A nanobody against a SnoaL-like domain-containing protein

The starting nanobody met its target, a SnoaL-like domain-containing protein, mainly through CDR2, with help from the adjoining framework and CDR3. All structures and binding effects described here were computed, not measured.

Target: MTNTGAAWLERYVRAWETNDPADIAEVFSEDAVYDYRPDGSDSVTGRDAIAADWAAEGDEPGTWTFEGSVLTESPGLVVVQGITRYPGHADYDNLWVVRLDDDGRATRFTEWCTERAG

Starting nanobody: EVQLVESGGGLVEAGGSLRLSCVASGLTISDYALAWFRQVPGQEREFVSHIGRRRDIKYYADSVKGRFTISRDNAKNAMYLQMNELKPDDTAVYYCAAADTSGRDFDDPDGYIFWGQGTQVTVSS

Computed backbone of the complex, before any changes:
Amino acid sequence: MTNTGAAWLERYVRAWETNDPADIAEVFSEDAVYDYRPDGSDSVTGRDAIAADWAAEGDEPGTWTFEGSVLTESPGLVVVQGITRYPGHADYDNLWVVRLDDDGRATRFTEWCTERAG
Amino acid sequence: EVQLVESGGGLVEAGGSLRLSCVASGLTISDYALAWFRQVPGQEREFVSHIGRRRDIKYYADSVKGRFTISRDNAKNAMYLQMNELKPDDTAVYYCAAADTSGRDFDDPDGYIFWGQGTQVTVSS
Repeated sequence: MTNTGAAWLERYVRAWETNDPADIAEVFSEDAVYDYRPDGSDSVTGRDAIAADWAAEGDEPGTWTFEGSVLTESPGLVVVQGITRYPGHADYDNLWVVRLDDDGRATRFTEWCTERAG
Repeated sequence: EVQLVESGGGLVEAGGSLRLSCVASGLTISDYALAWFRQVPGQEREFVSHIGRRRDIKYYADSVKGRFTISRDNAKNAMYLQMNELKPDDTAVYYCAAADTSGRDFDDPDGYIFWGQGTQVTVSS
């Protein structure tokens, strides 16, 4: 059986690797909201706006690694837990809360990103 | 009028520590990526550290990794550089800088719009 959350996560990581609008379109619905902070103080609304933001400020390919998996999921909701590493720089614990539509695209993505000690 | 003002520089013995501050006026630092660069006379400015606008992703030059820590305090409109285990090779004028976008060219001084006047750090052996 295809795991909907795991499939979404693979598309997210692919888009993160490429920063390509075509890949981003497989991840986010047209009206998606991307929350960089859980309190909603730094959010981007709309797939086109998210793609533009990634084109301007996305991580450079080859400069990061990610180890993560679906912590839990239910219909329309995926929680991802992982670690993002920037070799030679700093590492981050990630918790992502993802709302999915019936097509498996995120309608809302909210991240907690906490710098790892050390 | 936009101003970035560095402070906290000075003379310190090798192995010591300093904390640099950069206080902004005329701009809101939460809208900017921020960086520290340093320059020795006769050399180009050298990247030291960068903190991203959105997720506060931090980058460091190889020469300072593990010894320097960048941070920001948006409420105080300020950025900091904690410099530990200082070496004579860290002697330079340190500049803070701000860019309105870009986590990709974090180490390129040409990507930064606003610059401070610099503060001298001198590390004696």

Numbering is sequential along each chain, not by an antibody scheme. The nanobody's Arg54 and Arg55 reached acidic target side chains around Tyr36, while its residues 57 to 60 lay along target strands bearing Tyr86, His89 and Tyr92. Each variant was built on, and compared with, the best design so far, called the reference.

Asp56Arg, in CDR2, removed a salt bridge to target Arg37. The variant was a better predicted binder and became the reference. Arg56 lay against Arg37 despite their like charges. Arginines can stack, and the acidic surroundings may have favored the extra positive charge.

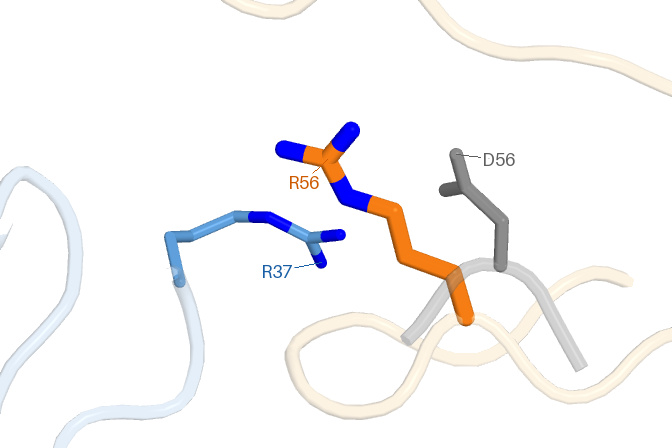
Asp56Arg beside target Arg37, with the old side chain gray, the new one orange and target residues blue. Dashes in these pictures mark polar contacts in a single prediction; the text goes by what most predictions agree on, which may be fewer bonds.

Arg55Asp reversed the charge of a CDR2 residue that rested on target Tyr36 and paired with Asp59. It was predicted to weaken binding greatly, and no reliable placement emerged. A carboxylate was probably unwelcome among the target's acids.

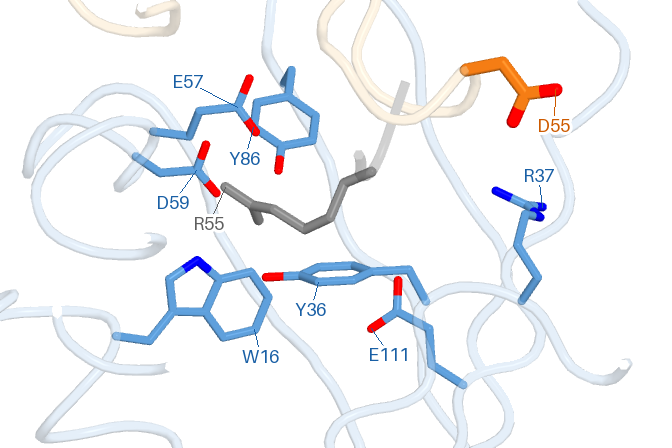
Arg55Asp laid onto the earlier pose, near target Tyr36, Asp59 and Glu111.

Arg54Gln + Tyr59Pro altered two CDR2 residues. The arginine had formed salt bridges with target Asp42 and Asp53, and the tyrosine had leaned on target Tyr86 and His89. This was a far poorer predicted binder, with no dependable pose. Lost contacts or a proline-distorted backbone could have been responsible.

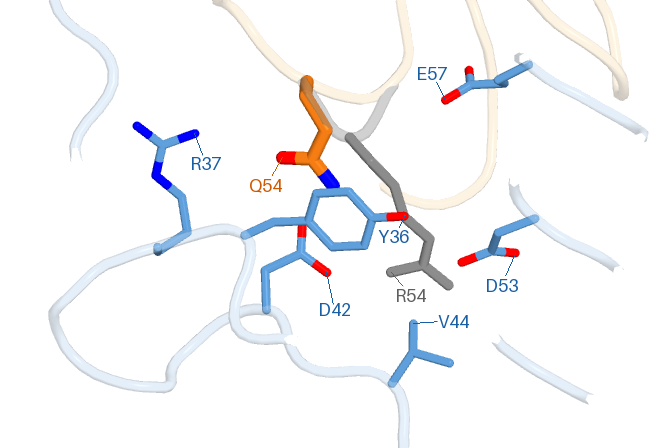
Arg54Gln laid onto the earlier pose, near target Tyr36, Asp42 and Asp53.

In Gly52Lys + Arg104Trp, the CDR2 glycine had only grazed target Glu57, while the CDR3 arginine had touched target Gly58, Glu60 and the Ala55 backbone. The pair was predicted to boost binding, and both were kept. Trp104 spread over the target's Asp59, Glu60 and Pro61 and hydrogen-bonded to the Gly58 backbone, while Lys52 made little contact. The indole plausibly suited this loop, though its effect was not isolated.

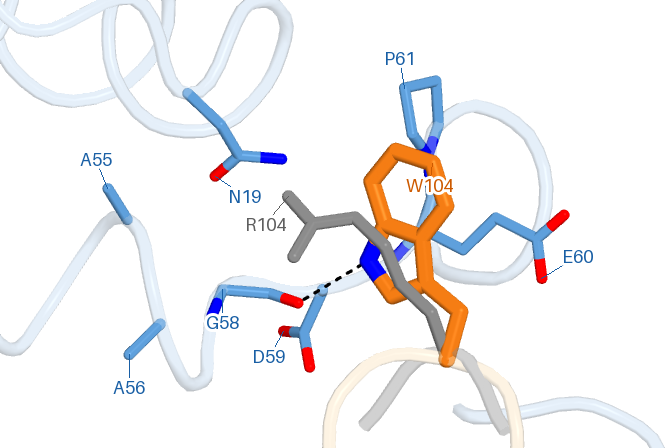
Arg104Trp by the target loop from Gly58 to Pro61.

Arg54Tyr + Trp104His exchanged that indole and the arginine lying on target Tyr36 and Asp53. Predicted binding was sharply diminished. The pose shifted, Tyr54 settled against target Trp16 and Trp54, and His104 retained only Glu60. Binder Arg55 lost target Tyr36 and Asp59, suggesting that the new aromatic contacts came at its expense.

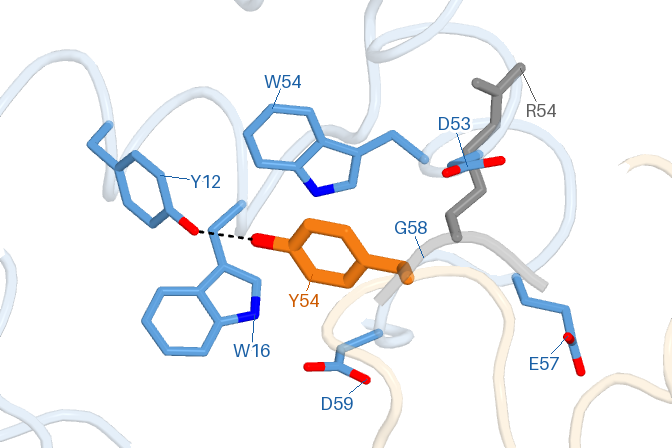
Arg54Tyr near target Tyr12, Trp16 and Trp54, with the old binder laid onto the new pose.

Ala33Gly + Arg54Phe + Ser102Asp changed the same arginine, along with CDR1 and CDR3 residues that brushed target Glu57. The result was a much poorer predicted binder. Phe54 also moved to target Trp16 and Trp54, and binder Arg55 again lost key partners. The repetition suggested that a ring at 54 pulled the loop out of place.

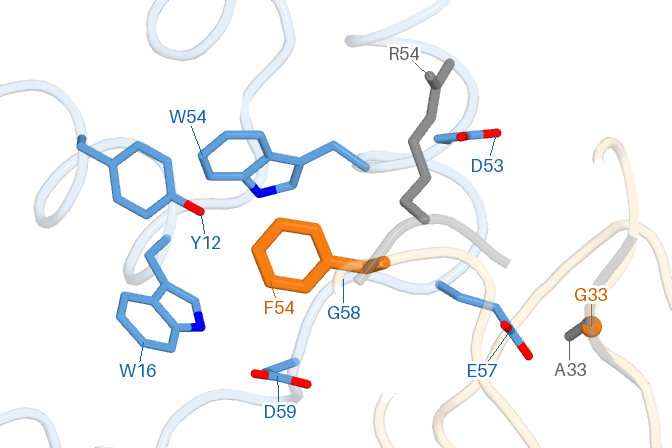
Arg54Phe and Ala33Gly with target Trp16, Trp54 and Glu57, the old binder laid onto the new pose.

Arg54Glu put an acid where the arginine had paired with target Asp42 and Asp53. It was predicted to weaken binding severely. The nanobody docked differently, with Glu54 against target Tyr86 and Tyr92, probably because the original acidic site repelled it.

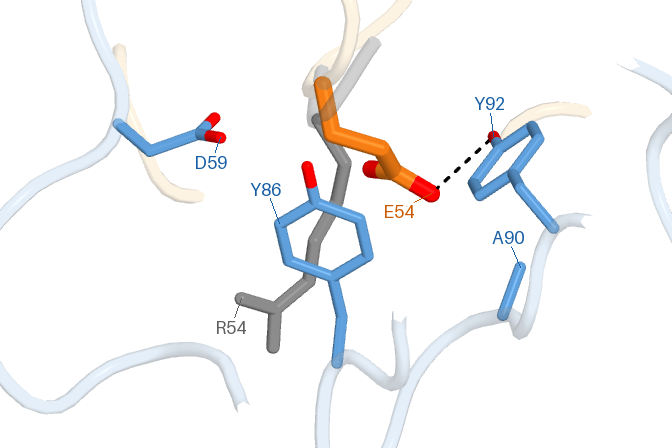
Arg54Glu near target Tyr86 and Tyr92, with the old binder laid onto the new pose.

Arg55Val + Arg56Asn + Thr101Asn replaced three contacting residues. On the target, Arg55 had engaged Tyr36, Asp59, Tyr86 and the Glu57 backbone, Arg56 had met Arg37, and CDR3's Thr101 had bonded to the Ala56 backbone. Binding was predicted to diminish greatly. Val55 kept only Tyr36, Asn56 made glancing contact, and Asn101 touched Ala56 without the bond. Losing Arg55's polar network was a likely contributor.

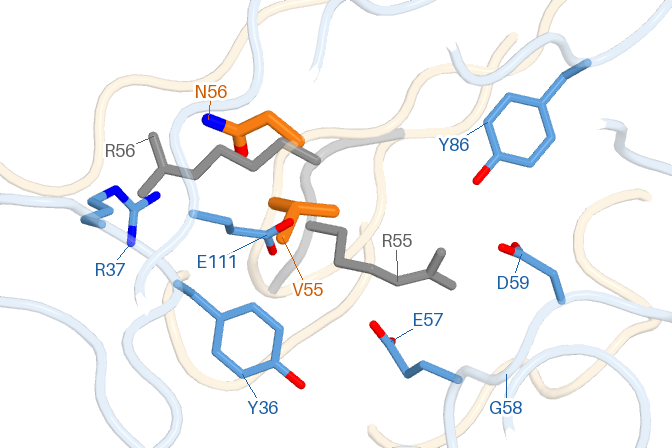
Arg55Val and Arg56Asn near target Tyr36, Arg37, Asp59 and Tyr86.

Arg53His + Arg55Asn changed that same networked arginine and a CDR2 neighbor that skimmed target Asp53 and Glu57. This made a far poorer predicted binder. His53 gained contact with Glu57, but Asn55 held only target Tyr36. A short, neutral side chain apparently could not replace arginine's reach and charge.

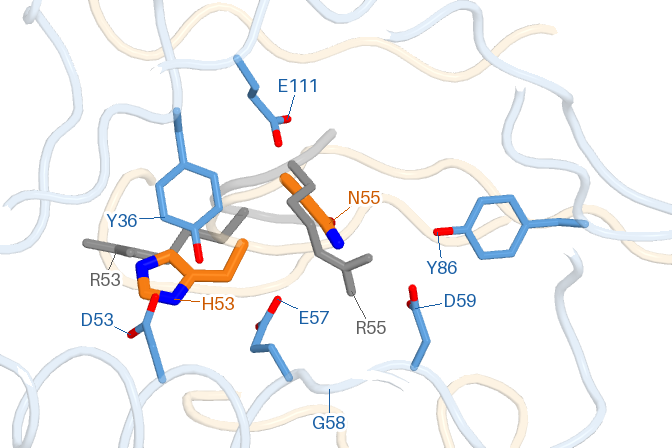
Arg55Asn and Arg53His near target Tyr36, Glu57 and Asp59.

Thr28Ala + Arg56Asp + Trp104Arg altered a CDR1 residue with no lasting target contact and restored the starting residues facing target Arg37 and the Gly58 loop. The combination was predicted to weaken binding. Asp56 paired with Arg37 and Arg104 with target Glu60, but these salt bridges seemingly did not make up for the lost packing and positive charge at 56.

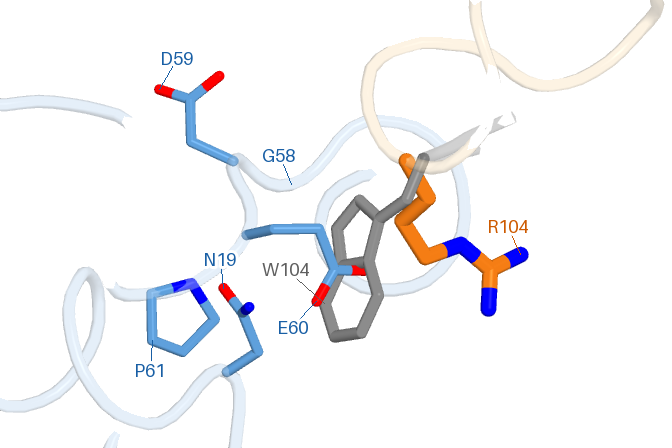
Trp104Arg beside target Gly58, Asp59, Glu60 and Pro61.

Ala33Glu + Ile57Leu + Trp104Phe changed the alanine near target Glu57, the isoleucine seated on target Tyr86 and Tyr92, and the loop-covering tryptophan. It was a much poorer predicted binder. In a different pose, Glu33 bonded to target His89, Leu57 met Tyr92 and Cys113, and Phe104 had no steady partner. The rearrangement obscured which substitution was responsible.

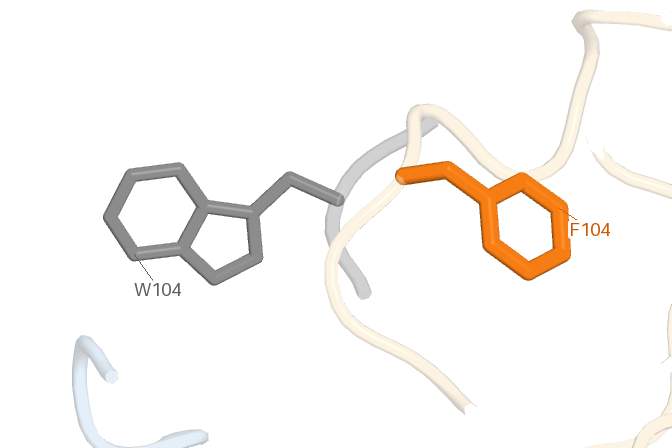
Trp104Phe, with the old binder laid onto the new pose and no target residue close enough to draw.

Arg53Lys + Tyr59Leu replaced the arginine skimming target Asp53 and Glu57 and the tyrosine resting on target His89. Predicted binding weakened greatly. The pose shifted, yet Lys53 engaged Glu57 and Leu59 still met His89, so the contacts offered no clear explanation.

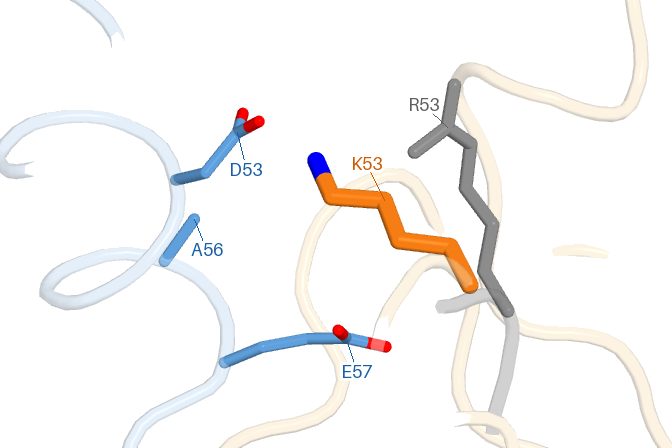
Arg53Lys near target Asp53, Ala56 and Glu57.

Arg56Ala trimmed the side chain lying against target Arg37. This was predicted to diminish binding. Ala56 merely grazed target Tyr92, which suggested that the arginine had contributed something useful despite the like charge.

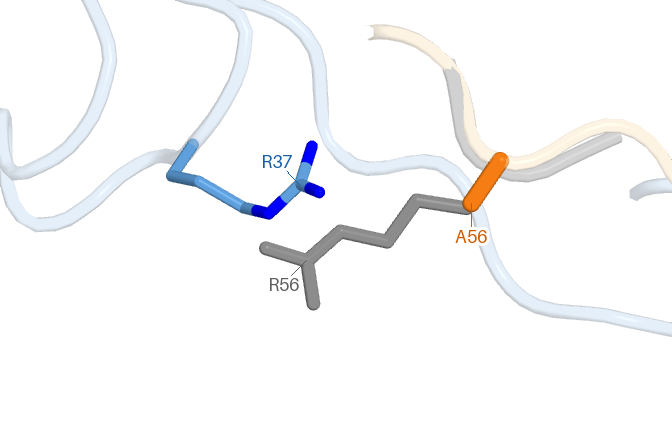
Arg56Ala beside target Arg37.

Arg56Asn put a small amide at the same contact with target Arg37. The variant was a poorer predicted binder. Asn56 only brushed target Arg37 and Tyr92, so polarity without arginine's length and charge seemed insufficient.

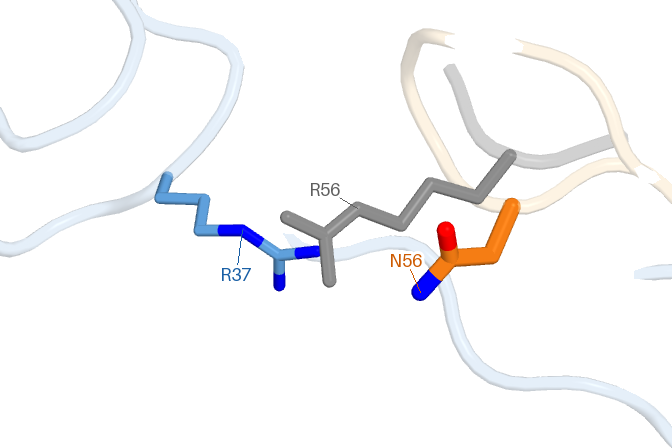
Arg56Asn beside target Arg37.

Arg55Tyr placed a ring where arginine had engaged target Tyr36, Glu57, Asp59 and Tyr86. It was predicted to weaken binding drastically. Tyr55 lost those partners and scarcely reached target Arg37, implying that bulk could not stand in for a flexible cation.

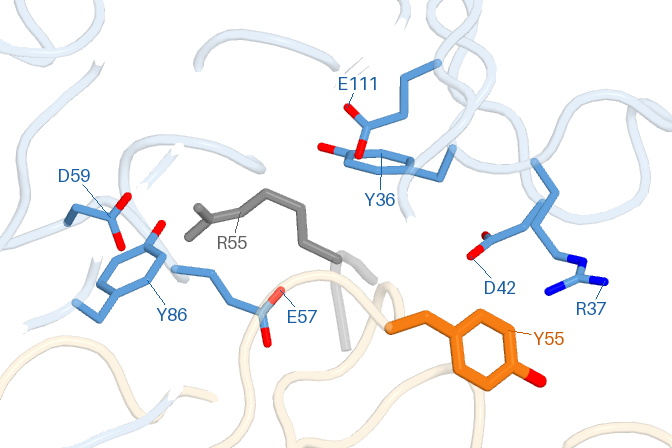
Arg55Tyr near target Tyr36, Arg37, Asp59 and Tyr86.

Arg54Leu removed the charge that paired with target Asp42 and Asp53. Predicted binding was about unchanged, and the reference kept its arginine. Leu54 nestled against target Tyr36, Asp53 and Glu57, with backbone hydrogen bonds to Arg37 and Glu57, while binder Arg56 took over the pairing with Asp42. Fit at 54 thus appeared to matter more than positive charge.

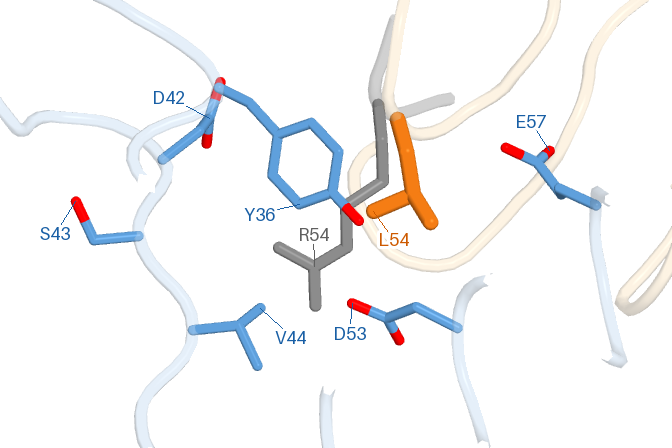
Arg54Leu among target Tyr36, Asp42, Asp53 and Glu57.

Arg56Gln + Ile57Phe + Ser102Asp changed the residues touching target Arg37, the Tyr86 and Tyr92 pair and, faintly, Glu57. This was a far poorer predicted binder. Gln56 all but lost Arg37, while Phe57 kept both tyrosines and added target Cys113. Binder Arg55 traded target Asp59 and Tyr86 for Tyr34 and Glu111. That disturbance, or the drop in positive charge, may have been costly.

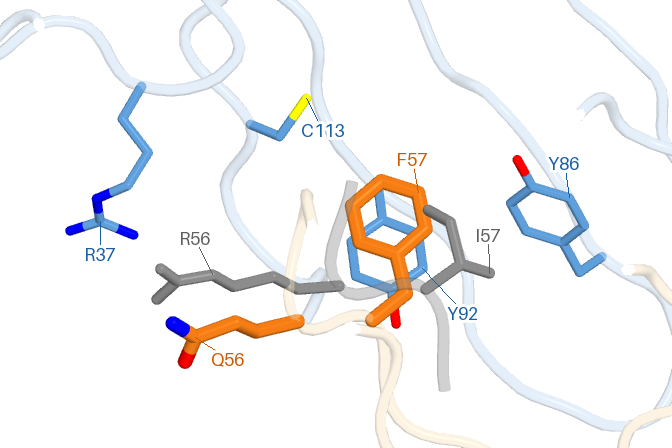
Ile57Phe and Arg56Gln near target Arg37, Tyr86, Tyr92 and Cys113.

Asp31Lys + Phe106Tyr + Gly111Glu altered CDR1 and CDR3, where only the phenylalanine had made even light contact, with target His89. The set was predicted to strengthen binding and was kept. Tyr106 hydrogen-bonded to His89, while the binder's Lys31 and Glu111 found no steady partners. Binder Arg54 exchanged its salt bridges for a hydrogen bond to target Tyr36 and contact with Trp54 and Glu57. The added hydroxyl was a plausible cause, though not tested alone.

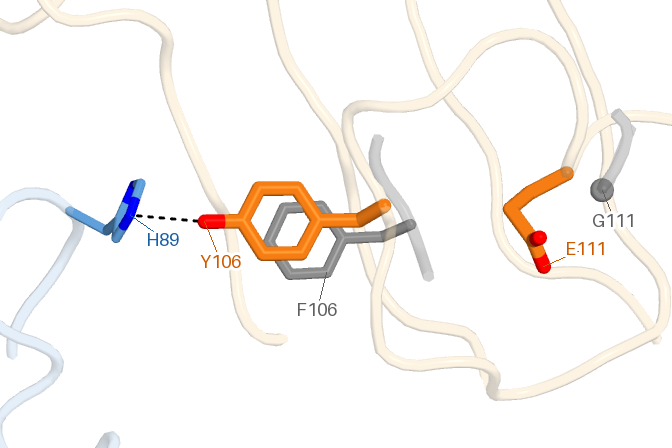
Phe106Tyr and Gly111Glu, with target His89.

That variant was the best overall and a far better predicted binder than the start, with a confidently modelled interface. It carried Asp31Lys + Gly52Lys + Asp56Arg + Arg104Trp + Phe106Tyr + Gly111Glu.

Final nanobody: EVQLVESGGGLVEAGGSLRLSCVASGLTISKYALAWFRQVPGQEREFVSHIKRRRRIKYYADSVKGRFTISRDNAKNAMYLQMNELKPDDTAVYYCAAADTSGWDYDDPDEYIFWGQGTQVTVSS

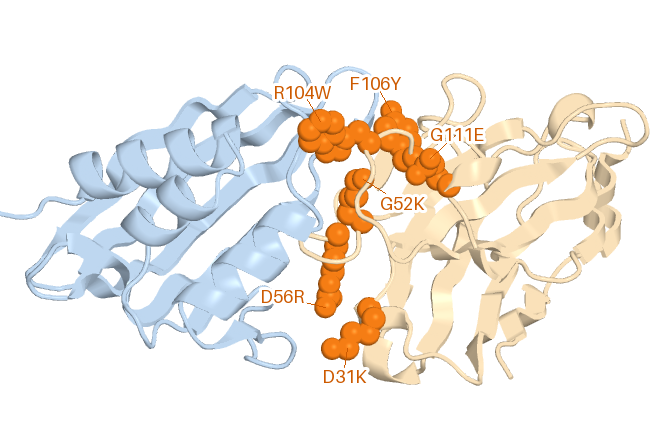
The final complex, with the target pale blue, the binder pale orange and side chains that differ from the start as orange spheres.

The predictions favored a positively charged CDR2 on this acidic surface. Position 55 called for arginine, reaching target Tyr36, Asp59, Tyr86 and Glu111, and every variant replacing it fared far worse. Position 54 accepted arginine or leucine against target Tyr36 and Asp53. Position 56 did best with arginine, which lay on target Arg37 and finally paired with Asp42.

Along the target's strands, the favored design kept Ile57 on Tyr86 and Tyr92, Lys58 paired with Glu115, and Tyr59 on His89, with backbone hydrogen bonds from binder positions 58 and 60. In CDR3 it used tryptophan at 104 over the target's Gly58 loop and tyrosine at 106 toward His89, though these were changed only in combinations. The predictions argued against acids at 54 to 56, short side chains at 55 and 56, and aromatic rings at 55 and probably 54.